The starting design is a helical minibinder of 63 residues that rests mainly on its fourth helix against a YciI family protein from Luteolibacter. All structures and binding effects described here are computed, not measured.

Target: MQFVLLIIHADPARWNSLTTDQRNEVHEACGVWHQELVDKGVAVHAVGLQAPDTTTVVRQKSGSVIVTDGPFSESKEVIGGFEIIDCASKEEAIAIAGRFPALDAGAVIEVRPTVTGPCKD

Starting design: SAKEIAEYLKGLSSGDMEKILKELIKEDPKLAKEVMNYLQEDDEISSQYFFMFTVLFFLLRKQ

Computed backbone of the complex, before any changes:
């Protein structure tokens, strides 16, 4: 079963309260967490996103394509990246997400199952 | 110096910063670590570039 773990920076104040050494420890721990998923054959794909200042929004309004700079949401909660995992159950996916070290540092993970019938190629 | 390199990188897009830091990790991992530490002192960069730094610290460990 495949799940998307959407990694969200939900509490910048919590992150900002950390020292540089603490921030570096979180990054290293997150790297270990990811490597364990790779070693177990659970990690399908992981993508880190650039900062929100690189966002472009594309929409259609009254038959016209409209392109604007900046994030779609004005929320301070920022999508930082995602991991796609293949594991036995949603309970396992939640347990994997629960071990993500940055949960203690202001991150939140949204666990969402993928639709059935993968795209060919 | 590491500080001067870090200040230069802050003026770039996060994508250009990532490319340069990946090359620096290969060429001089000690300097790369010092530069990354200076970048991590900036609250906005360390927060908004979180996943980029996770990948870069992983690459540093492999050196």
């Amino acid at each position: 079963m495949q799940f998307v773990l959407l990694i969200i920076h939900a509490d910048p104040a919590r992150w900002n309260s950390l020292t540089t050494d603490q921030r570096n420890e979180v990054h290293e721990a997150c790297g270990v967490w990811h490597q364990e998923l790779v070693d177990k054959g659970v990690a399908v794909h992981a993508v880190g996103l650039q900062a929100p200042d690189t966002t472009t929004v594309v929409r259609q309004k009254s038959g016209s394509v409209i392109v604007t700079d900046g994030p779609f949401s004005e929320s301070k909660e920022v999508i930082g990246g995602f991991e796609i995992i293949d594991c036995a159950s949603k309970e396992e996916a939640i347990a994997i997400a629960g071990r993500f070290p940055a949960l203690d540092a202001g991150a939140v993970i949204e666990v969402r199952p993928t639709v059935t019938g993968p795209c060919k190629d | 110096s590491a500080k001067e390199i870090a200040e230069y990188l802050k003026g770039l897009s996060s994508g250009d910063m990532e490319k340069i830091l990946k090359e620096l990790i290969k060429e001089d991992p000690k300097l790369a670590k010092e530069v990354m530490n200076y970048l991590q002192e900036d609250d906005e960069i360390s927060s908004q570039y979180f996943f980029m730094f996770t990948v870069l610290f992983f690459l540093l460990r492999k050196q």

Along that helix, binder Phe50 sits among target His9, Trp15, Val26 and His27, while binder Phe51 lies on glycines in the target's strands. Binder Asp43 forms a salt bridge with target Arg23. From the binder's third helix, Asn37 and Gln40 hydrogen-bond to target Asn24 and His27, respectively.

Each variant edits the best binder so far, called the reference, and is compared with it.

## Ser47→Gln + Thr54→Arg

Binder Ser47 only grazes the target around His9 and Trp15, and binder Thr54 hydrogen-bonds to target His27. What do longer side chains do here?

Result: Predicted affinity is higher, and both edits enter the reference. Gln47 packs against target His9 and Trp15. Arg54 lies along target His27, Cys30, Gly31 and His34 and forms a salt bridge with target Glu83. Extra reach probably helps, though neither edit can be credited alone.

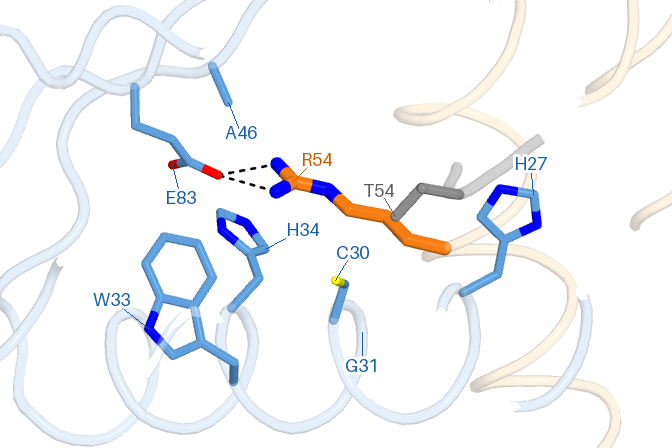
Thr54→Arg near target His27, His34 and Glu83, with the old side chain gray, the new one orange and target residues blue. Dashes in these pictures mark polar contacts in a single prediction; some don't hold up in repeat predictions, and the text doesn't count them.

## Arg54→Leu

Binder Arg54 both lies against a target helix and pairs with target Glu83. How does uncharged leucine compare?

Result: The variant ranks far worse. It has no reliable modelled pose, but leucine's shorter reach and inability to form the salt bridge are plausible causes.

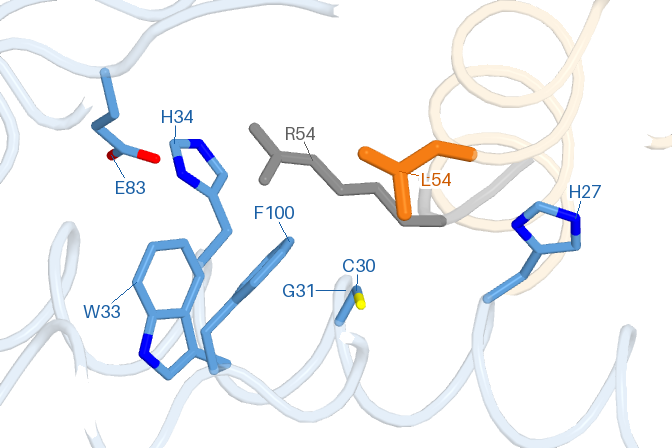
Arg54→Leu beside target Cys30, His34 and Glu83.

## Arg61→Asp

Near the end of the fourth helix, binder Arg61 makes a salt bridge with target Glu28. What follows from reversing its charge?

Result: Predicted affinity is much lower. Asp61 finds no stable partner, and binder Gln48 loses touch with target Gln50. An attraction to the glutamate has probably become a repulsion.

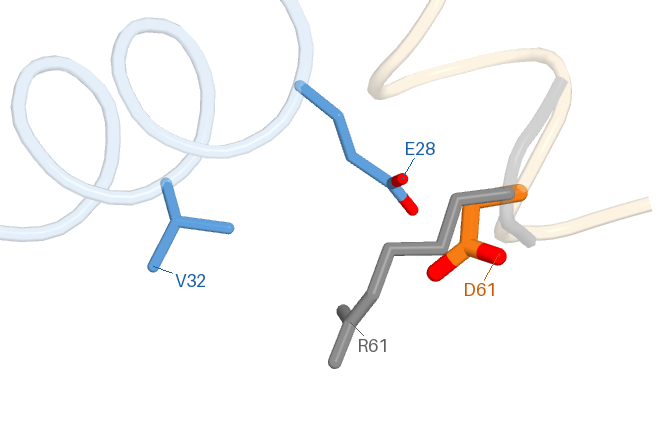
Arg61→Asp with target Glu28 and Val32.

## Phe51→Leu + Phe58→Ser

Binder Phe51 covers target strand residues Ile7, Ala46, Val47, Gly48, Gly81 and Phe82. Binder Phe58 rests on target Gly31, Val32 and Gln35. How does the design fare with smaller residues at both sites?

Result: It ranks far worse and cannot be placed on the target with confidence. Lost nonpolar packing is a likely cause, but the two edits' effects cannot be separated.

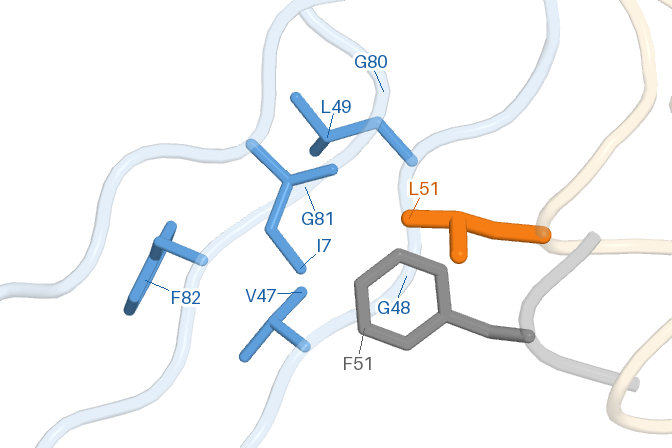
Phe51→Leu near target Ile7, Gly48, Gly81 and Phe82.

## Phe50→Gln

Binder Phe50 is surrounded by target His9, Trp15, Val26, His27, Cys30, Phe100 and Ala102. What does a polar amide do in this pocket?

Result: Predicted affinity is far lower. Gln50 retains only target His9, Trp15 and His27. Neighbouring contacts shift, and binder Ser14 gains a hydrogen bond to target Asp53. Glutamine seems a poor match for the pocket's nonpolar part.

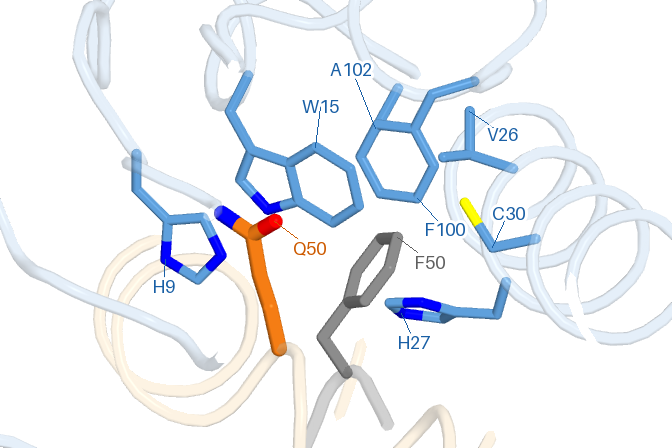
Phe50→Gln among target His9, Trp15, His27, Cys30 and Phe100.

## Phe51→Val

The ring of binder Phe51 spans the strand surface around target Gly48 and Gly81. How does compact, branched valine suit that spot?

Result: This edit ranks far worse, with no dependable pose. Glycines have no side chain and leave backbone open to a flat ring, so valine is probably too short to cover the same surface.

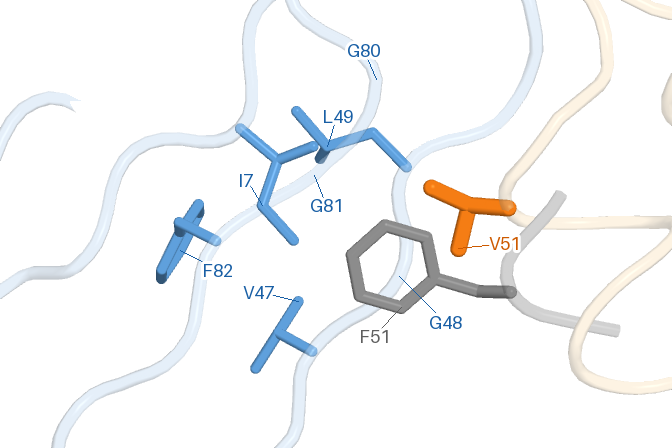
Phe51→Val with target Ile7, Gly48, Gly80 and Gly81.

## Gln48→Tyr

Binder Gln48 touches Gln50 and Ala51 in a target loop. What changes with an aromatic ring there?

Result: The variant ranks better and becomes the reference. Tyr48 contacts target His9, Ala51, Pro52 and Val78, suggesting that its broad ring bridges the loop and nearby strands. That apparently outweighs the loss of binder Phe50's contacts with target Trp15 and Val26, and of binder Arg54's with target His27.

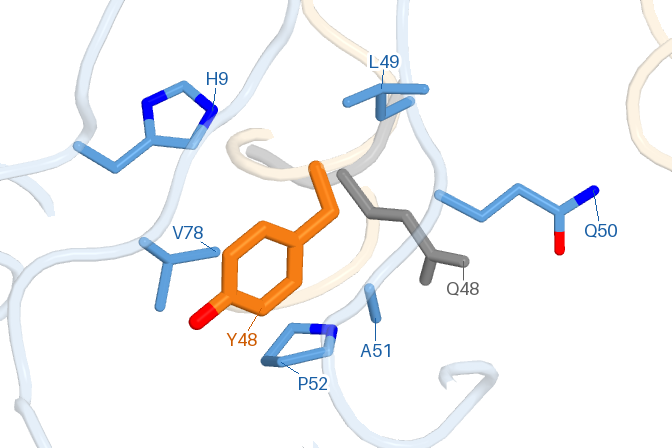
Gln48→Tyr beside target His9, Ala51, Pro52 and Val78.

## Phe58→Tyr

Binder Phe58 lies on Gly31, Val32 and Gln35 of a target helix. Does adding a hydroxyl matter?

Result: Predicted affinity is higher, so Tyr58 is carried forward. It touches the same residues, while binder Gln40 gains a hydrogen bond to target Asn24 and binder Ser46 loses one to target Arg23. These contacts do not clearly explain the gain.

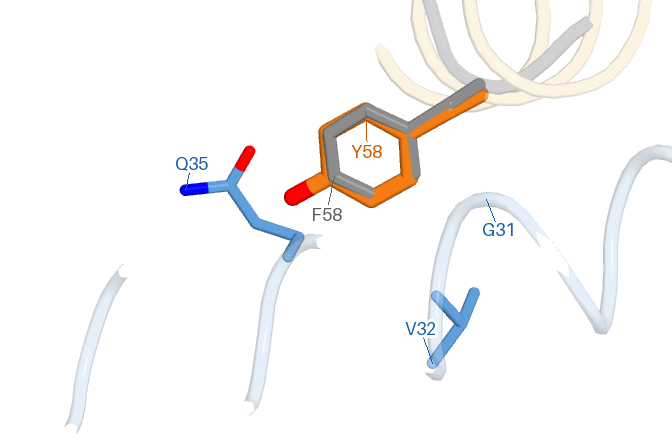
Phe58→Tyr with target Gly31, Val32 and Gln35.

## Phe57→Tyr

Next door, binder Phe57 leans on target Asn24, His27 and Glu28. What does a hydroxyl do on this ring?

Result: The variant ranks worse. Tyr57 keeps those contacts and adds a hydrogen bond to target Asn24, and binder Ser46 regains its bond to target Arg23. The contacts leave the decline unexplained.

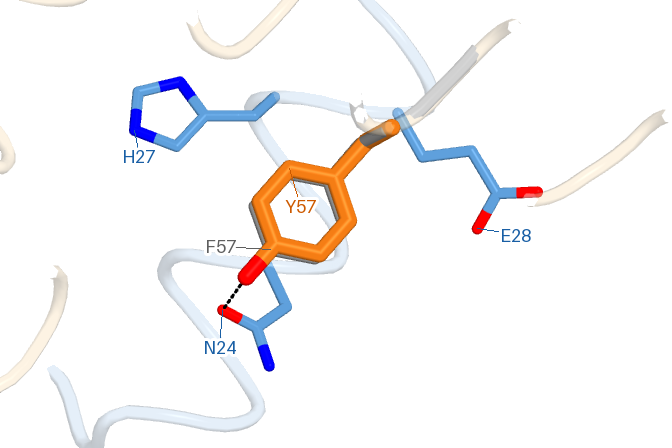
Phe57→Tyr near target Asn24, His27 and Glu28.

## Asp42→Trp + Phe57→Gln

Asp42, in a binder loop, just brushes target Arg23, while binder Phe57 covers target Asn24, His27 and Glu28. What if the first site gains a ring and the second trades its ring for an amide?

Result: Predicted affinity is much lower, and no convincing pose emerges. Lost packing at position 57, added bulk in the loop, or both could be responsible.

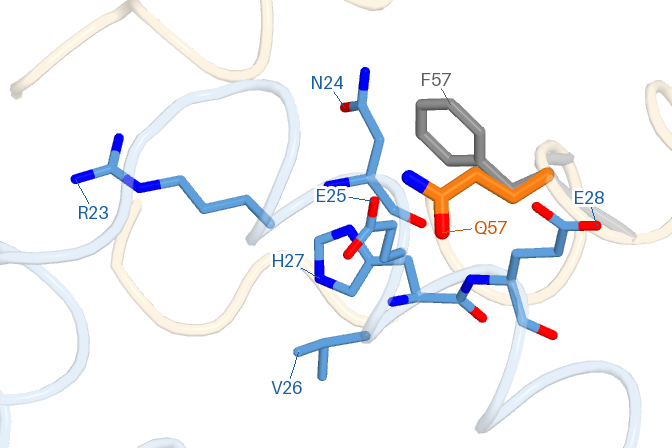
Phe57→Gln, laid onto the reference's pose, near target Asn24, His27 and Glu28.

## Gln40→Thr + Phe53→Tyr

Binder Gln40 hydrogen-bonds to target Asn24 and His27 and has a backbone hydrogen bond with target Arg23. Binder Phe53 also touches that histidine. How does editing both turn out?

Result: The pair ranks worse. Tyr53 still meets target His27, but Thr40 loses the bond to it while keeping the others. Threonine's shorter reach may be the cause, though a cost from tyrosine cannot be excluded.

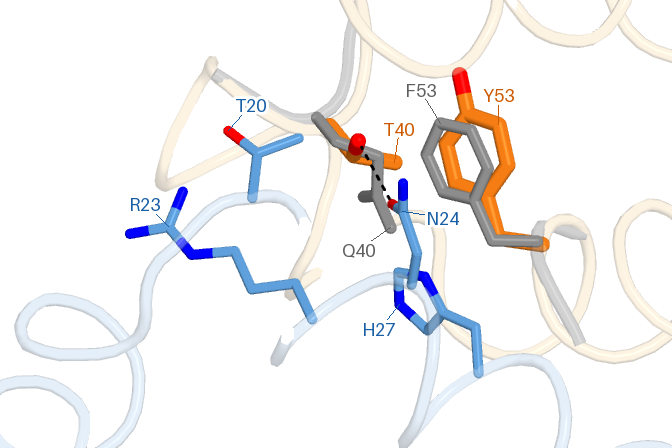
Gln40→Thr + Phe53→Tyr with target Thr20, Arg23, Asn24 and His27.

## Tyr48→Gln

Binder Tyr48 contacts target His9, Ala51, Pro52 and Val78. With Tyr58 now in the binder, what does restoring glutamine do?

Result: Predicted affinity is far lower. Gln48 keeps only target Ala51. Binder Arg54 regains target His27, while binder Gln40 loses its bond to target Asn24. The reversal supports the idea that the ring's broader packing matters.

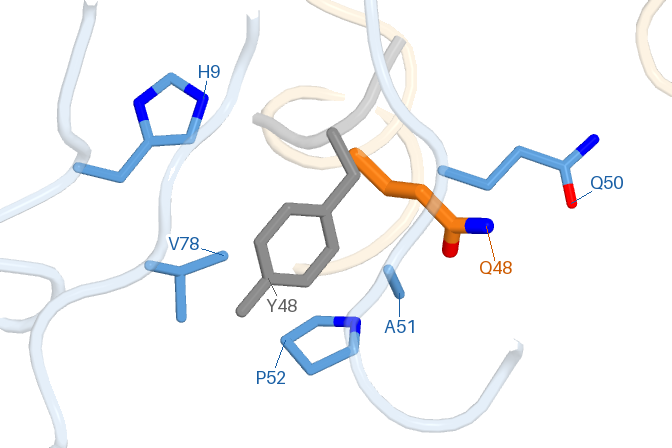
Tyr48→Gln near target His9, Ala51, Pro52 and Val78.

## Phe50→Met + Phe51→Gln

Binder Phe50 now touches target His27, Cys30 and Phe100, and binder Phe51 still covers the target's strands. How do flexible side chains compare with these rings?

Result: The variant ranks far worse, and its placement is uncertain. This fits the earlier losses on replacing either ring, without showing which edit costs more.

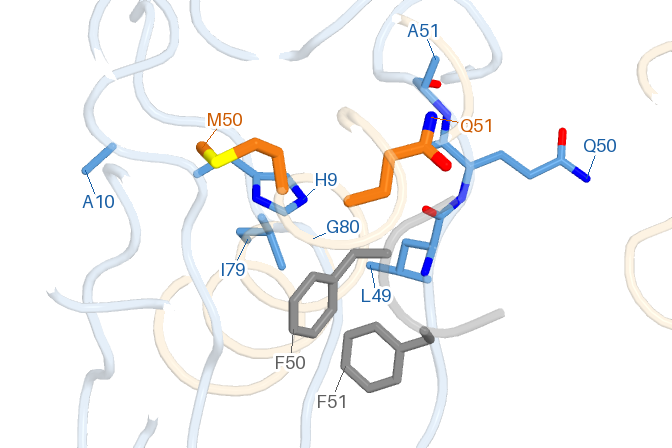
Phe50→Met + Phe51→Gln, laid onto the reference's pose, with target His9, Leu49, Gln50 and Gly80.

## Phe57→Asn

Binder Phe57's target neighbours, Asn24, His27 and Glu28, are all polar. How does a small polar residue fare among them?

Result: Much lower predicted affinity follows, with no trustworthy pose. Even polar residues offer surface for a ring to lie on, and asparagine is probably too small to cover it.

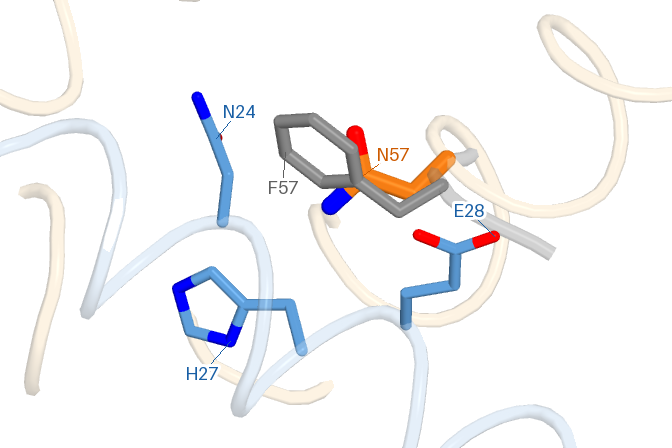
Phe57→Asn beside target Asn24, His27 and Glu28.

## Ser46→Trp + Phe57→Thr

Binder Ser46 sits against target Trp15, hydrogen-bonds to it, and has a backbone hydrogen bond with target His27. Binder Phe57 lies on target Asn24, His27 and Glu28. What happens when one grows and the other shrinks?

Result: The design ranks far worse and has no reliable pose. Tryptophan may crowd a snug site, and threonine may give up the ring's packing, but neither effect is isolated.

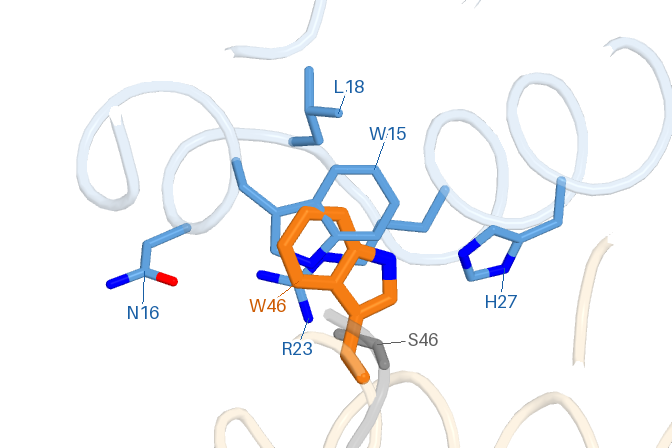
Ser46→Trp, laid onto the reference's pose, near target Trp15, Arg23 and His27.

## Gln47→Asn

Binder Gln47 rests against target His9 and Trp15, with a backbone hydrogen bond to the histidine. What difference does shortening it by one carbon make?

Result: Predicted affinity is far lower. Asn47 keeps those contacts and adds a hydrogen bond to target His9. Binder Ser46 regains its bond to target Arg23, while binder Gln40 loses its bond to target Asn24. These shifts do not account for so large a drop.

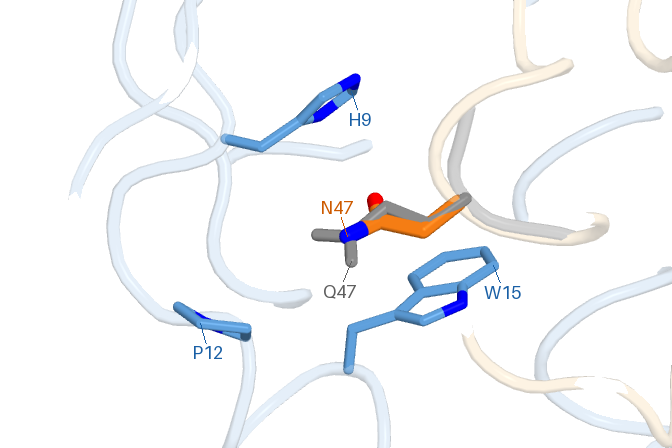
Gln47→Asn with target His9, Pro12 and Trp15.

## What this target wants

The best design carries Ser47→Gln + Gln48→Tyr + Thr54→Arg + Phe58→Tyr. It ranks far better than the start, and its interface is predicted with confidence.

Final design: SAKEIAEYLKGLSSGDMEKILKELIKEDPKLAKEVMNYLQEDDEISQYYFFMFRVLFYLLRKQ

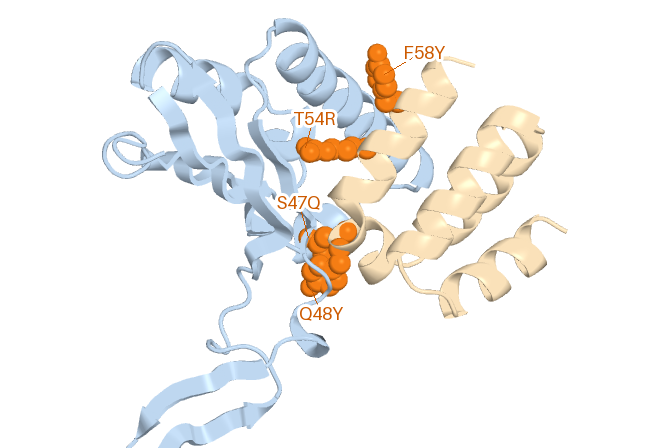
The final complex, with the target pale blue, the binder pale orange and side chains that differ from the start as orange spheres.

The predictions favor a binder helix rich in aromatic rings: Phe50 by target Cys30 and Phe100, Phe51 on the glycine-rich strands, Tyr48 by target Pro52 and Val78, and Phe57 and Tyr58 along the target helix. They also favor arginines at binder positions 54 and 61, paired with target Glu83 and Glu28. Glutamine is preferred to asparagine at binder position 47. Support for keeping binder Gln40 and a small Ser46 is weaker, since each is edited only in a pair.

The predictions argue against replacing those rings with smaller or polar nonaromatic residues, removing either positive charge, or adding a hydroxyl at position 57. An extra hydrogen bond is no guarantee of higher predicted affinity: the favored side chains cover the target's surface and reach its acidic residues.